# Substitutions in an antibody Fv modelled against octopus profilin

Target, octopus profilin (residues written without a prefix): MENPLMILQEILMKTQHVQQAAIVDARSNMVKASSIGFTLDYEALANFQFAFKNPMLIRERGLEYNKMLYTVVRAEPDVVYAKLDKRGIVLVKTNTFIVVATYIEGMYPSVCVEAVERLADYLKFKNK

Starting Fv (heavy chain H: and light chain L:, each numbered sequentially): VH: DVQLVESGGGLVQPGGSRKLSCAASGFTFDNYGMHWVRQAPEMGLEWVAYIHRDEGDKYYGDTVKGRFTISRDNPKNTLFLQMTSLRSEDTAMYYCARINLFHKGKPVKESYWGQGTSVTVSS VL: NIMLTQSPSSLAVSAGERVTMSCKSTQSVFDSQYKVNLLAWYQQKPGQSPKLLIYWASTRESGVPDRFTGSGSGTDFTLTINSVQPEDLAVYYCHQFLYYITFGGGTKLEIK

Computed backbone of the complex, before any changes:
Amino acid sequence: MENPLMILQEILMKTQHVQQAAIVDARSNMVKASSIGFTLDYEALANFQFAFKNPMLIRERGLEYNKMLYTVVRAEPDVVYAKLDKRGIVLVKTNTFIVVATYIEGMYPSVCVEAVERLADYLKFKNK
Amino acid sequence: DVQLVESGGGLVQPGGSRKLSCAASGFTFDNYGMHWVRQAPEMGLEWVAYIHRDEGDKYYGDTVKGRFTISRDNPKNTLFLQMTSLRSEDTAMYYCARINLFHKGKPVKESYWGQGTSVTVSS
Amino acid sequence: NIMLTQSPSSLAVSAGERVTMSCKSTQSVFDSQYKVNLLAWYQQKPGQSPKLLIYWASTRESGVPDRFTGSGSGTDFTLTINSVQPEDLAVYYCHQFLYYITFGGGTKLEIK
């Protein structure tokens, strides 16, 4: 990935339906790019990895993020969508990266989801 | 009282297809995910498939992926298992089950099983 | 995929004896959010559907006699029957719910 911050800005942040976003190395959990003020601590990244490994469980249990329990509305080994009231989290895993995006009240969840999937498709096209 | 009644089993030739049904009663069906579990003669239990309460997500055991499809008709309180490309190793008693460790994000413990319907794959 | 290996595959004991059986998983079945092991024990008597005995590794289901005790954590789990009764003749299965669902191969208990 040659310019992860630019890709994050052009594909995700320009939609104005993504509150915060990050591109994370799928093996090391190293944050490659992040929107301003988006802090992903060790616990959050560990919970995201757990969700990808245990999609059937997470679909029923929910996903904890920032000490709140989000309701999971879709879970697969490489895709997790979760929501809590009018906010949500979108996680998509490629071979080498995890794309994380959030949305809040006033943003359209479908636009956020579509943007994350486009970014993930771009990365997969680049064999990433 | 929770009741799960399987039907649709019987004798099938190799390569054939069969659709199993499970009629559910005694609970609000569309609030729960549902399972199929099978047991070959003189063998242990093998999980087959799970479907979320609204058909949003479906999950399959490795031995049946691509050949079996789980589905449900929530208005009719019915769970289904469509089996195709059947093999002799699919011969088993098929159980419909509601197995819950969580409900709405809270821990629960519930396990309800039907009596099973037998499928025999033989020439 | 998490595999569960049960041992022994079968055993026979006299009524009143203590029985211990093992279930080992290839990966931890511990859920860090709720701090519980997502492992259960089922009893299947001849001709019957499986019946839940123990959940979360060590919690007895309502109505299960206190002679049944589950223990262990992580990858190593044990079901113990203190003073086996004739009605305990069954196959016992462990089962995990962390990554999909898998069952162990079972331990068949016979009474001499």

All structures and changes in binding described here are computed predictions, not measurements.

## 1. H:G105→W + L:D31→T

This mutant scores far below the starting design, which remains the template. In the template, L:D31 in CDR-L1 lies against target R61 and forms a salt bridge with it, while H:G105 in CDR-H3 only grazes E60, R61 and L69. The mutant cannot be placed reliably on the target, so its contacts are unknown. Threonine removes the charge and tryptophan adds considerable bulk, and either could be responsible.

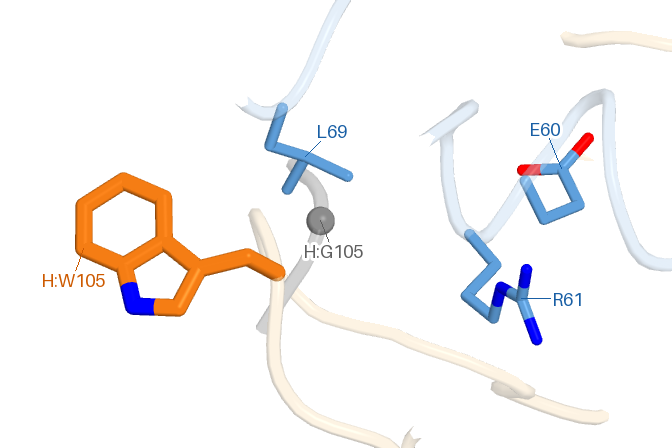
H:G105→W near target E60, R61 and L69, with the mutant laid onto the template's pose, the old residue in gray, the new one in orange and target residues in blue. Each close-up shows one of several predicted models, with close polar atoms joined by dashes; some don't hold up in repeat predictions, and the text doesn't count them.

## 2. L:Y100→E

Predicted binding is reduced, and the template is kept. The ring of L:Y100 in CDR-L3 rests on the helical target residues P55 and M56, whereas glutamate makes only marginal contact with M56. A carboxylate is probably a poor replacement for a broad aromatic face on this nonpolar surface.

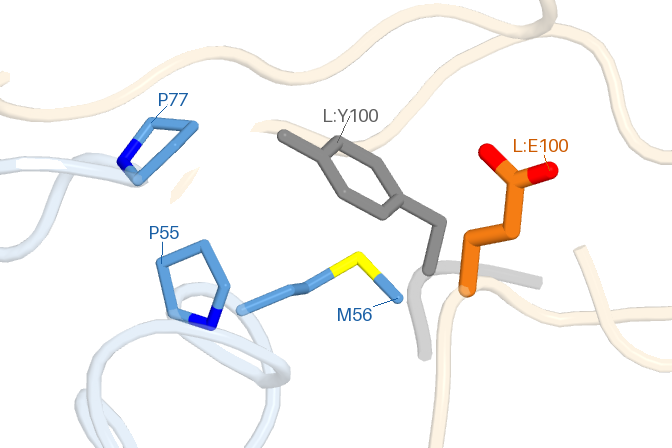
L:Y100→E beside target P55, M56 and P77.

## 3. H:D54→L

The mutant comes out behind in the prediction and is set aside. H:D54 in CDR-H2 forms a salt bridge with target R59, but leucine finds no lasting partner. Nearby, H:H52 also loses its hydrogen bond to E60. The aspartate may therefore both complement the arginine and help to position its own loop.

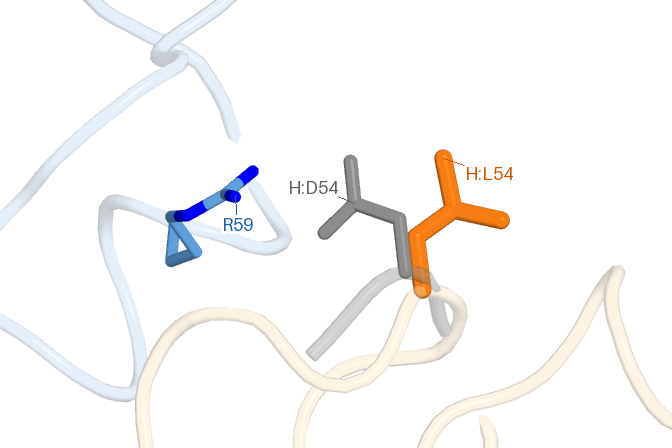
H:D54→L beside target R59.

## 4. H:N100→T

Predicted affinity increases, and this mutant becomes the template. Neither asparagine nor threonine at this CDR-H3 position is in consistent contact with the target, so the contacts do not explain the gain. The β-branched threonine might favor a useful loop conformation, but this is conjecture.

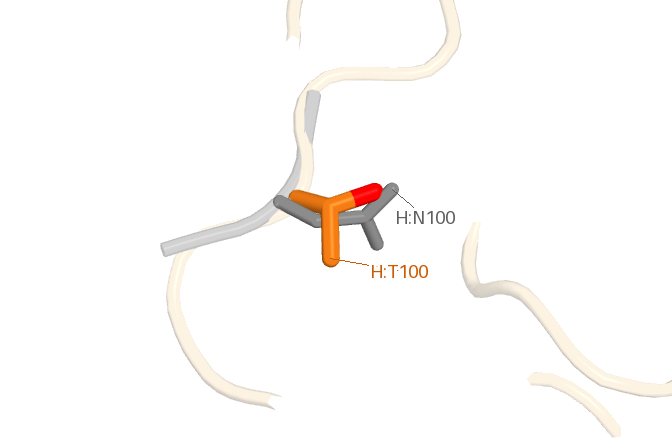
H:N100→T, with no target residue close enough to be drawn.

## 5. L:Y99→E

The result is a predicted gain, and the substitution joins H:N100→T in the template. L:Y99 in CDR-L3 leans on target K53, while glutamate only brushes K53 and N54. The ring thus appears dispensable. A negative charge near the lysine may help at a distance, although no salt bridge is seen.

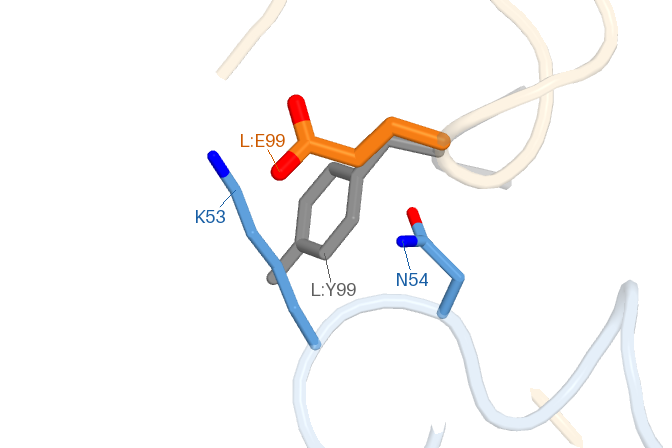
L:Y99→E beside target K53 and N54.

## 6. H:Y59→R + H:F102→L

Predicted affinity decreases sharply, and neither substitution is retained. In the template, H:Y59 in CDR-H2 covers target P55 and M56 and hydrogen-bonds to the backbone of A75. H:F102 in CDR-H3 lies across L57, E60 and R61. No dependable binding mode emerges for the mutant. Losing two well-seated aromatic rings is a plausible cause, but their contributions cannot be separated.

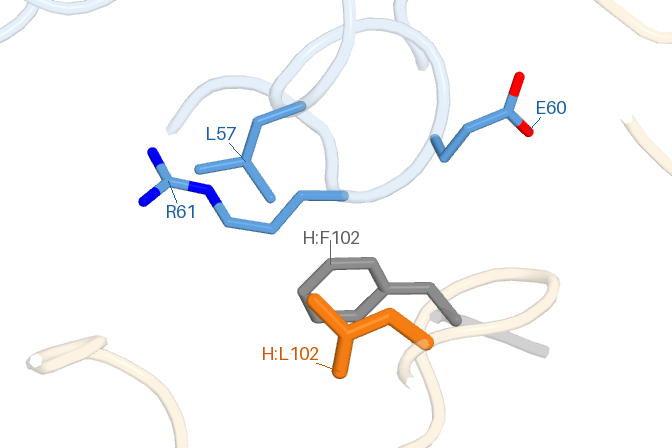
H:F102→L near target L57, E60 and R61, with the mutant laid onto the template's pose.

## 7. H:L101→F + L:L98→F

This pair scores below the template, which stands. H:L101 in CDR-H3 lightly touches target L57, and phenylalanine there has no persistent contact. In CDR-L3, L:F98 meets F50 just as L:L98 does. Elsewhere, H:D57 no longer nestles against R59 and R74. The larger rings gain no new partners, and one or both may shift the fit slightly.

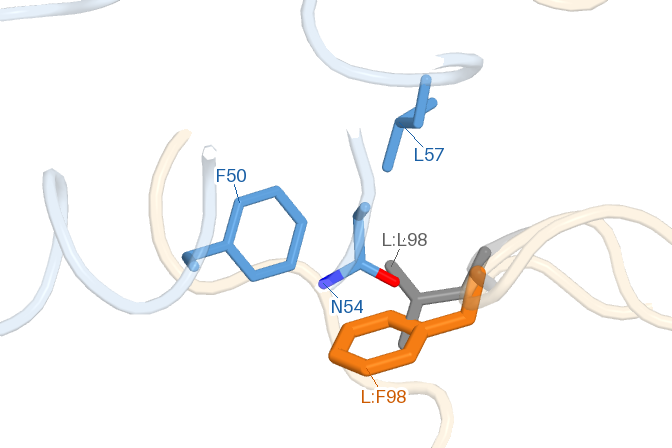
L:L98→F beside target F50, N54 and L57.

## 8. H:D57→E

The substitution gives a predicted loss and is dropped. H:D57 in CDR-H2 sits against target R59 and R74, forms a salt bridge with R59 and hydrogen-bonds to the backbone of A75, despite the like charge of E76 nearby. Glutamate keeps only faint contact with R59 and A75.

The change also spreads across the interface. H:Y50 loses its hydrogen bond and packing with E60, and L:L38 leaves L57. In exchange, H:L101 settles against L57, H:G105 makes a backbone-to-backbone hydrogen bond with E60, and L:Q33 hydrogen-bonds to N47. Since the charge is conserved, the extra methylene probably puts the carboxylate out of register with its partners.

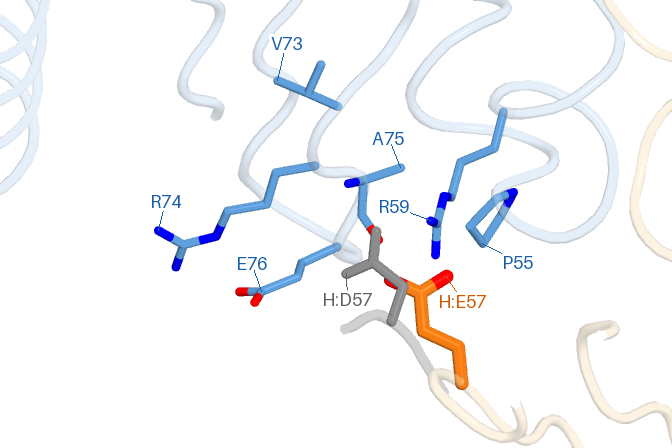
H:D57→E among target R59, R74, A75 and E76.

## 9. H:H52→Y

The mutant falls far behind in the prediction, leaving the template as it is. H:H52 in CDR-H2 lies against target R59 and hydrogen-bonds to both R59 and E60. Tyrosine preserves the interactions with R59 but loses the bond to E60. The compact imidazole, which can both donate and accept hydrogen bonds, seems better suited to bridging these adjacent residues.

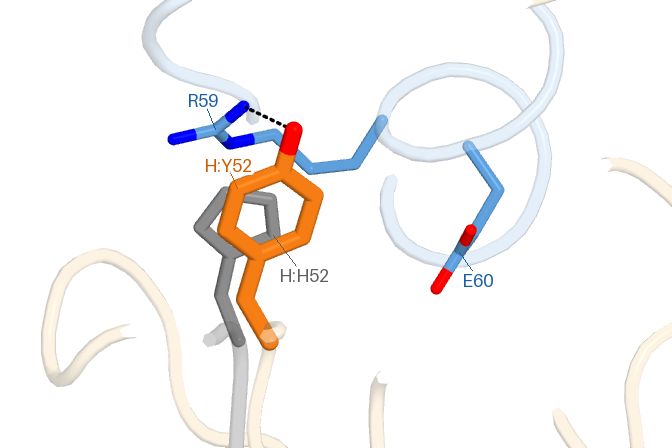
H:H52→Y beside target R59 and E60.

## 10. L:D31→Y + L:Y34→H

A large predicted loss follows, and the pair is discarded. L:Y31 gives up the salt bridge to target R61, instead hydrogen-bonding to it and contacting both R61 and F50. Also in CDR-L1, L:Y34 lies along R61, whereas histidine has no stable contact.

In the heavy chain, H:Y50 and H:H52 lose their hydrogen bonds to E60, and H:Y50 loses its packing there too. H:H35 gains contact with M56, and the H:L101 backbone bonds to E60. These additions apparently do not compensate for the altered hold on R61 and E60, though neither substitution can be singled out.

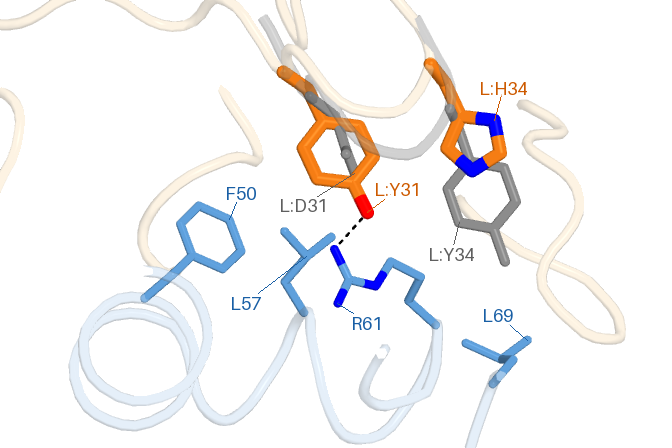
L:D31→Y + L:Y34→H near target F50, L57 and R61.

## 11. H:L101→G + L:Y100→V

Predicted binding is greatly reduced, so the template is retained. H:G101 lacks even the leucine's light contact with target L57. L:V100 merely skims M56, where tyrosine covers both P55 and M56. H:H52 loses its hydrogen bond to R59, and H:D57 loses its contact with R74 and its bond to the A75 backbone. Meanwhile, L:D31 gains contact with F50 and L:L98 with N54.

Together with mutant 2, this suggests that L:Y100 matters for its size and shape as well as its nonpolar character. Glycine may also loosen CDR-H3.

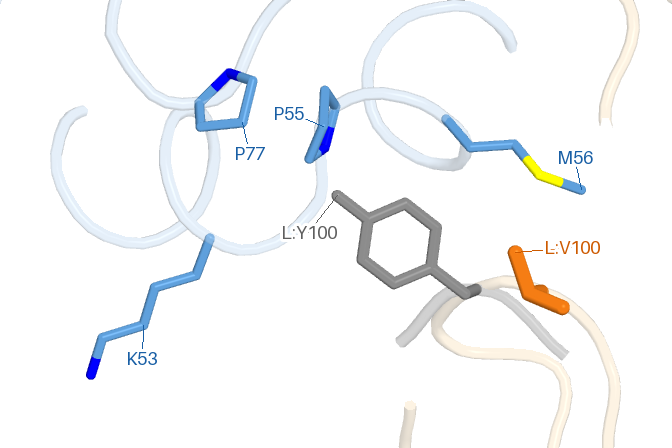
L:Y100→V beside target K53, P55, M56 and P77.

## 12. L:D31→N

This mutant scores far below the template and is not carried forward. The aspartate forms a salt bridge with target R61, and with asparagine the model yields no trustworthy complex. Because the two side chains are nearly the same size, the charge is the likely requirement. That reading also fits mutants 1 and 10, which both neutralize this position.

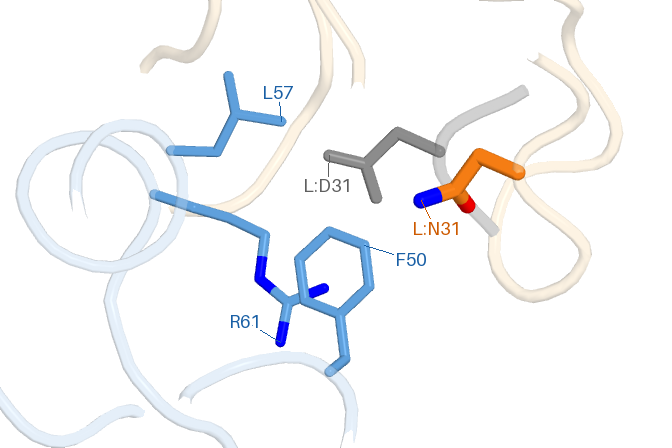
L:D31→N near target F50, L57 and R61.

## 13. H:Y50→S + L:E99→L

Predicted affinity decreases steeply, and the template is unchanged. H:Y50 in CDR-H2 spans target M56 and E60 and hydrogen-bonds to E60, while serine hardly reaches M56. The framework residue H:W47 also loses M56, and H:H52 loses its bond to E60, although L:L98 gains contact with N54. L:L99 remains as peripheral to K53 and N54 as the glutamate. The contacts point mainly to the missing tyrosine, but removing the charge at L:99 may contribute.

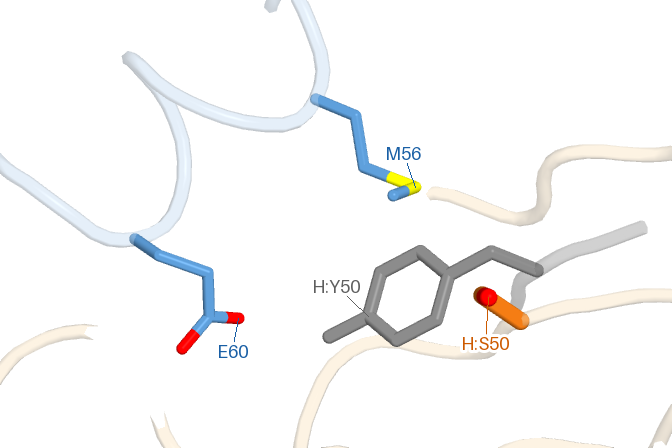
H:Y50→S beside target M56 and E60.

## 14. L:Q33→F + L:F97→A

The mutant comes out ahead in the prediction and becomes the template. L:Q33 in CDR-L1 contacts only target R61, whereas phenylalanine keeps R61 and extends to the strand residues E64 and L69. In CDR-L3, L:F97 has only glancing contact with L57, as does alanine. The broader footprint of L:F33 is a plausible source of the gain, but neither substitution is tested alone.

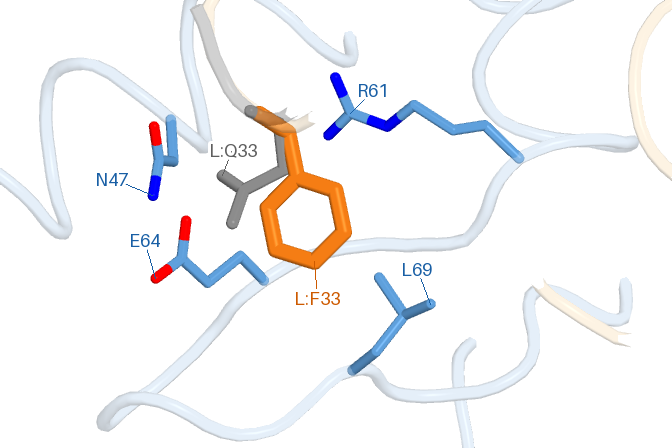
L:Q33→F among target N47, R61, E64 and L69.

## Final design and target preferences

The best design combines H:N100→T, L:Y99→E, L:Q33→F and L:F97→A. It scores far above the starting Fv, and its interface is predicted with confidence.

Final Fv: VH: DVQLVESGGGLVQPGGSRKLSCAASGFTFDNYGMHWVRQAPEMGLEWVAYIHRDEGDKYYGDTVKGRFTISRDNPKNTLFLQMTSLRSEDTAMYYCARITLFHKGKPVKESYWGQGTSVTVSS VL: NIMLTQSPSSLAVSAGERVTMSCKSTQSVFDSFYKVNLLAWYQQKPGQSPKLLIYWASTRESGVPDRFTGSGSGTDFTLTINSVQPEDLAVYYCHQALEYITFGGGTKLEIK

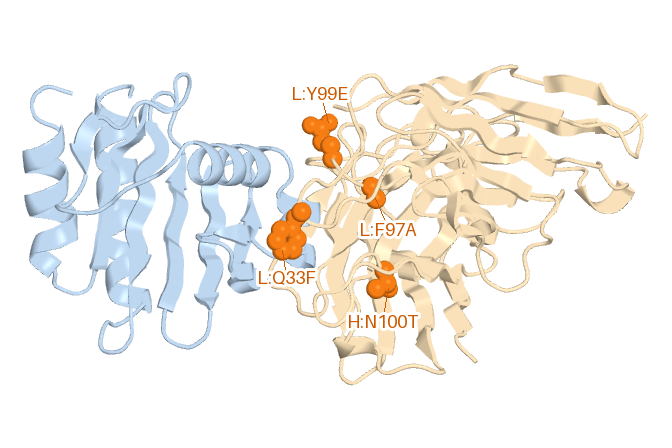
The whole final complex, with the target in pale blue, the binder in pale orange and the side chains that differ from the start as orange spheres.

The predictions favor broad hydrophobic cover over the target's helical P55, M56 and L57. H:Y59 and L:Y100 cover P55 and M56, with H:W47, H:Y50 and L:I101 also surrounding the methionine. H:F102, L:L38 and L:L98 cover L57, and L:L98 also meets F50.

The adjacent charged residues call for precisely placed partners. R59 is matched by the short aspartate H:D57, and E60 by hydrogen bonds from H:Y50 and H:H52, the latter also engaging R59. Aspartate is preferred to leucine at H:54, although its salt bridge is not evident in the final model. R61 favors the negative charge of L:D31, with the rings of L:F33, L:Y34 and H:F102 around it.

The margins appear more accommodating, accepting glutamate near K53 and an aromatic ring that reaches toward E64 and L69. The predictions argue against neutralizing L:D31, lengthening H:D57, enlarging H:H52, or replacing the central aromatic residues with small or charged side chains.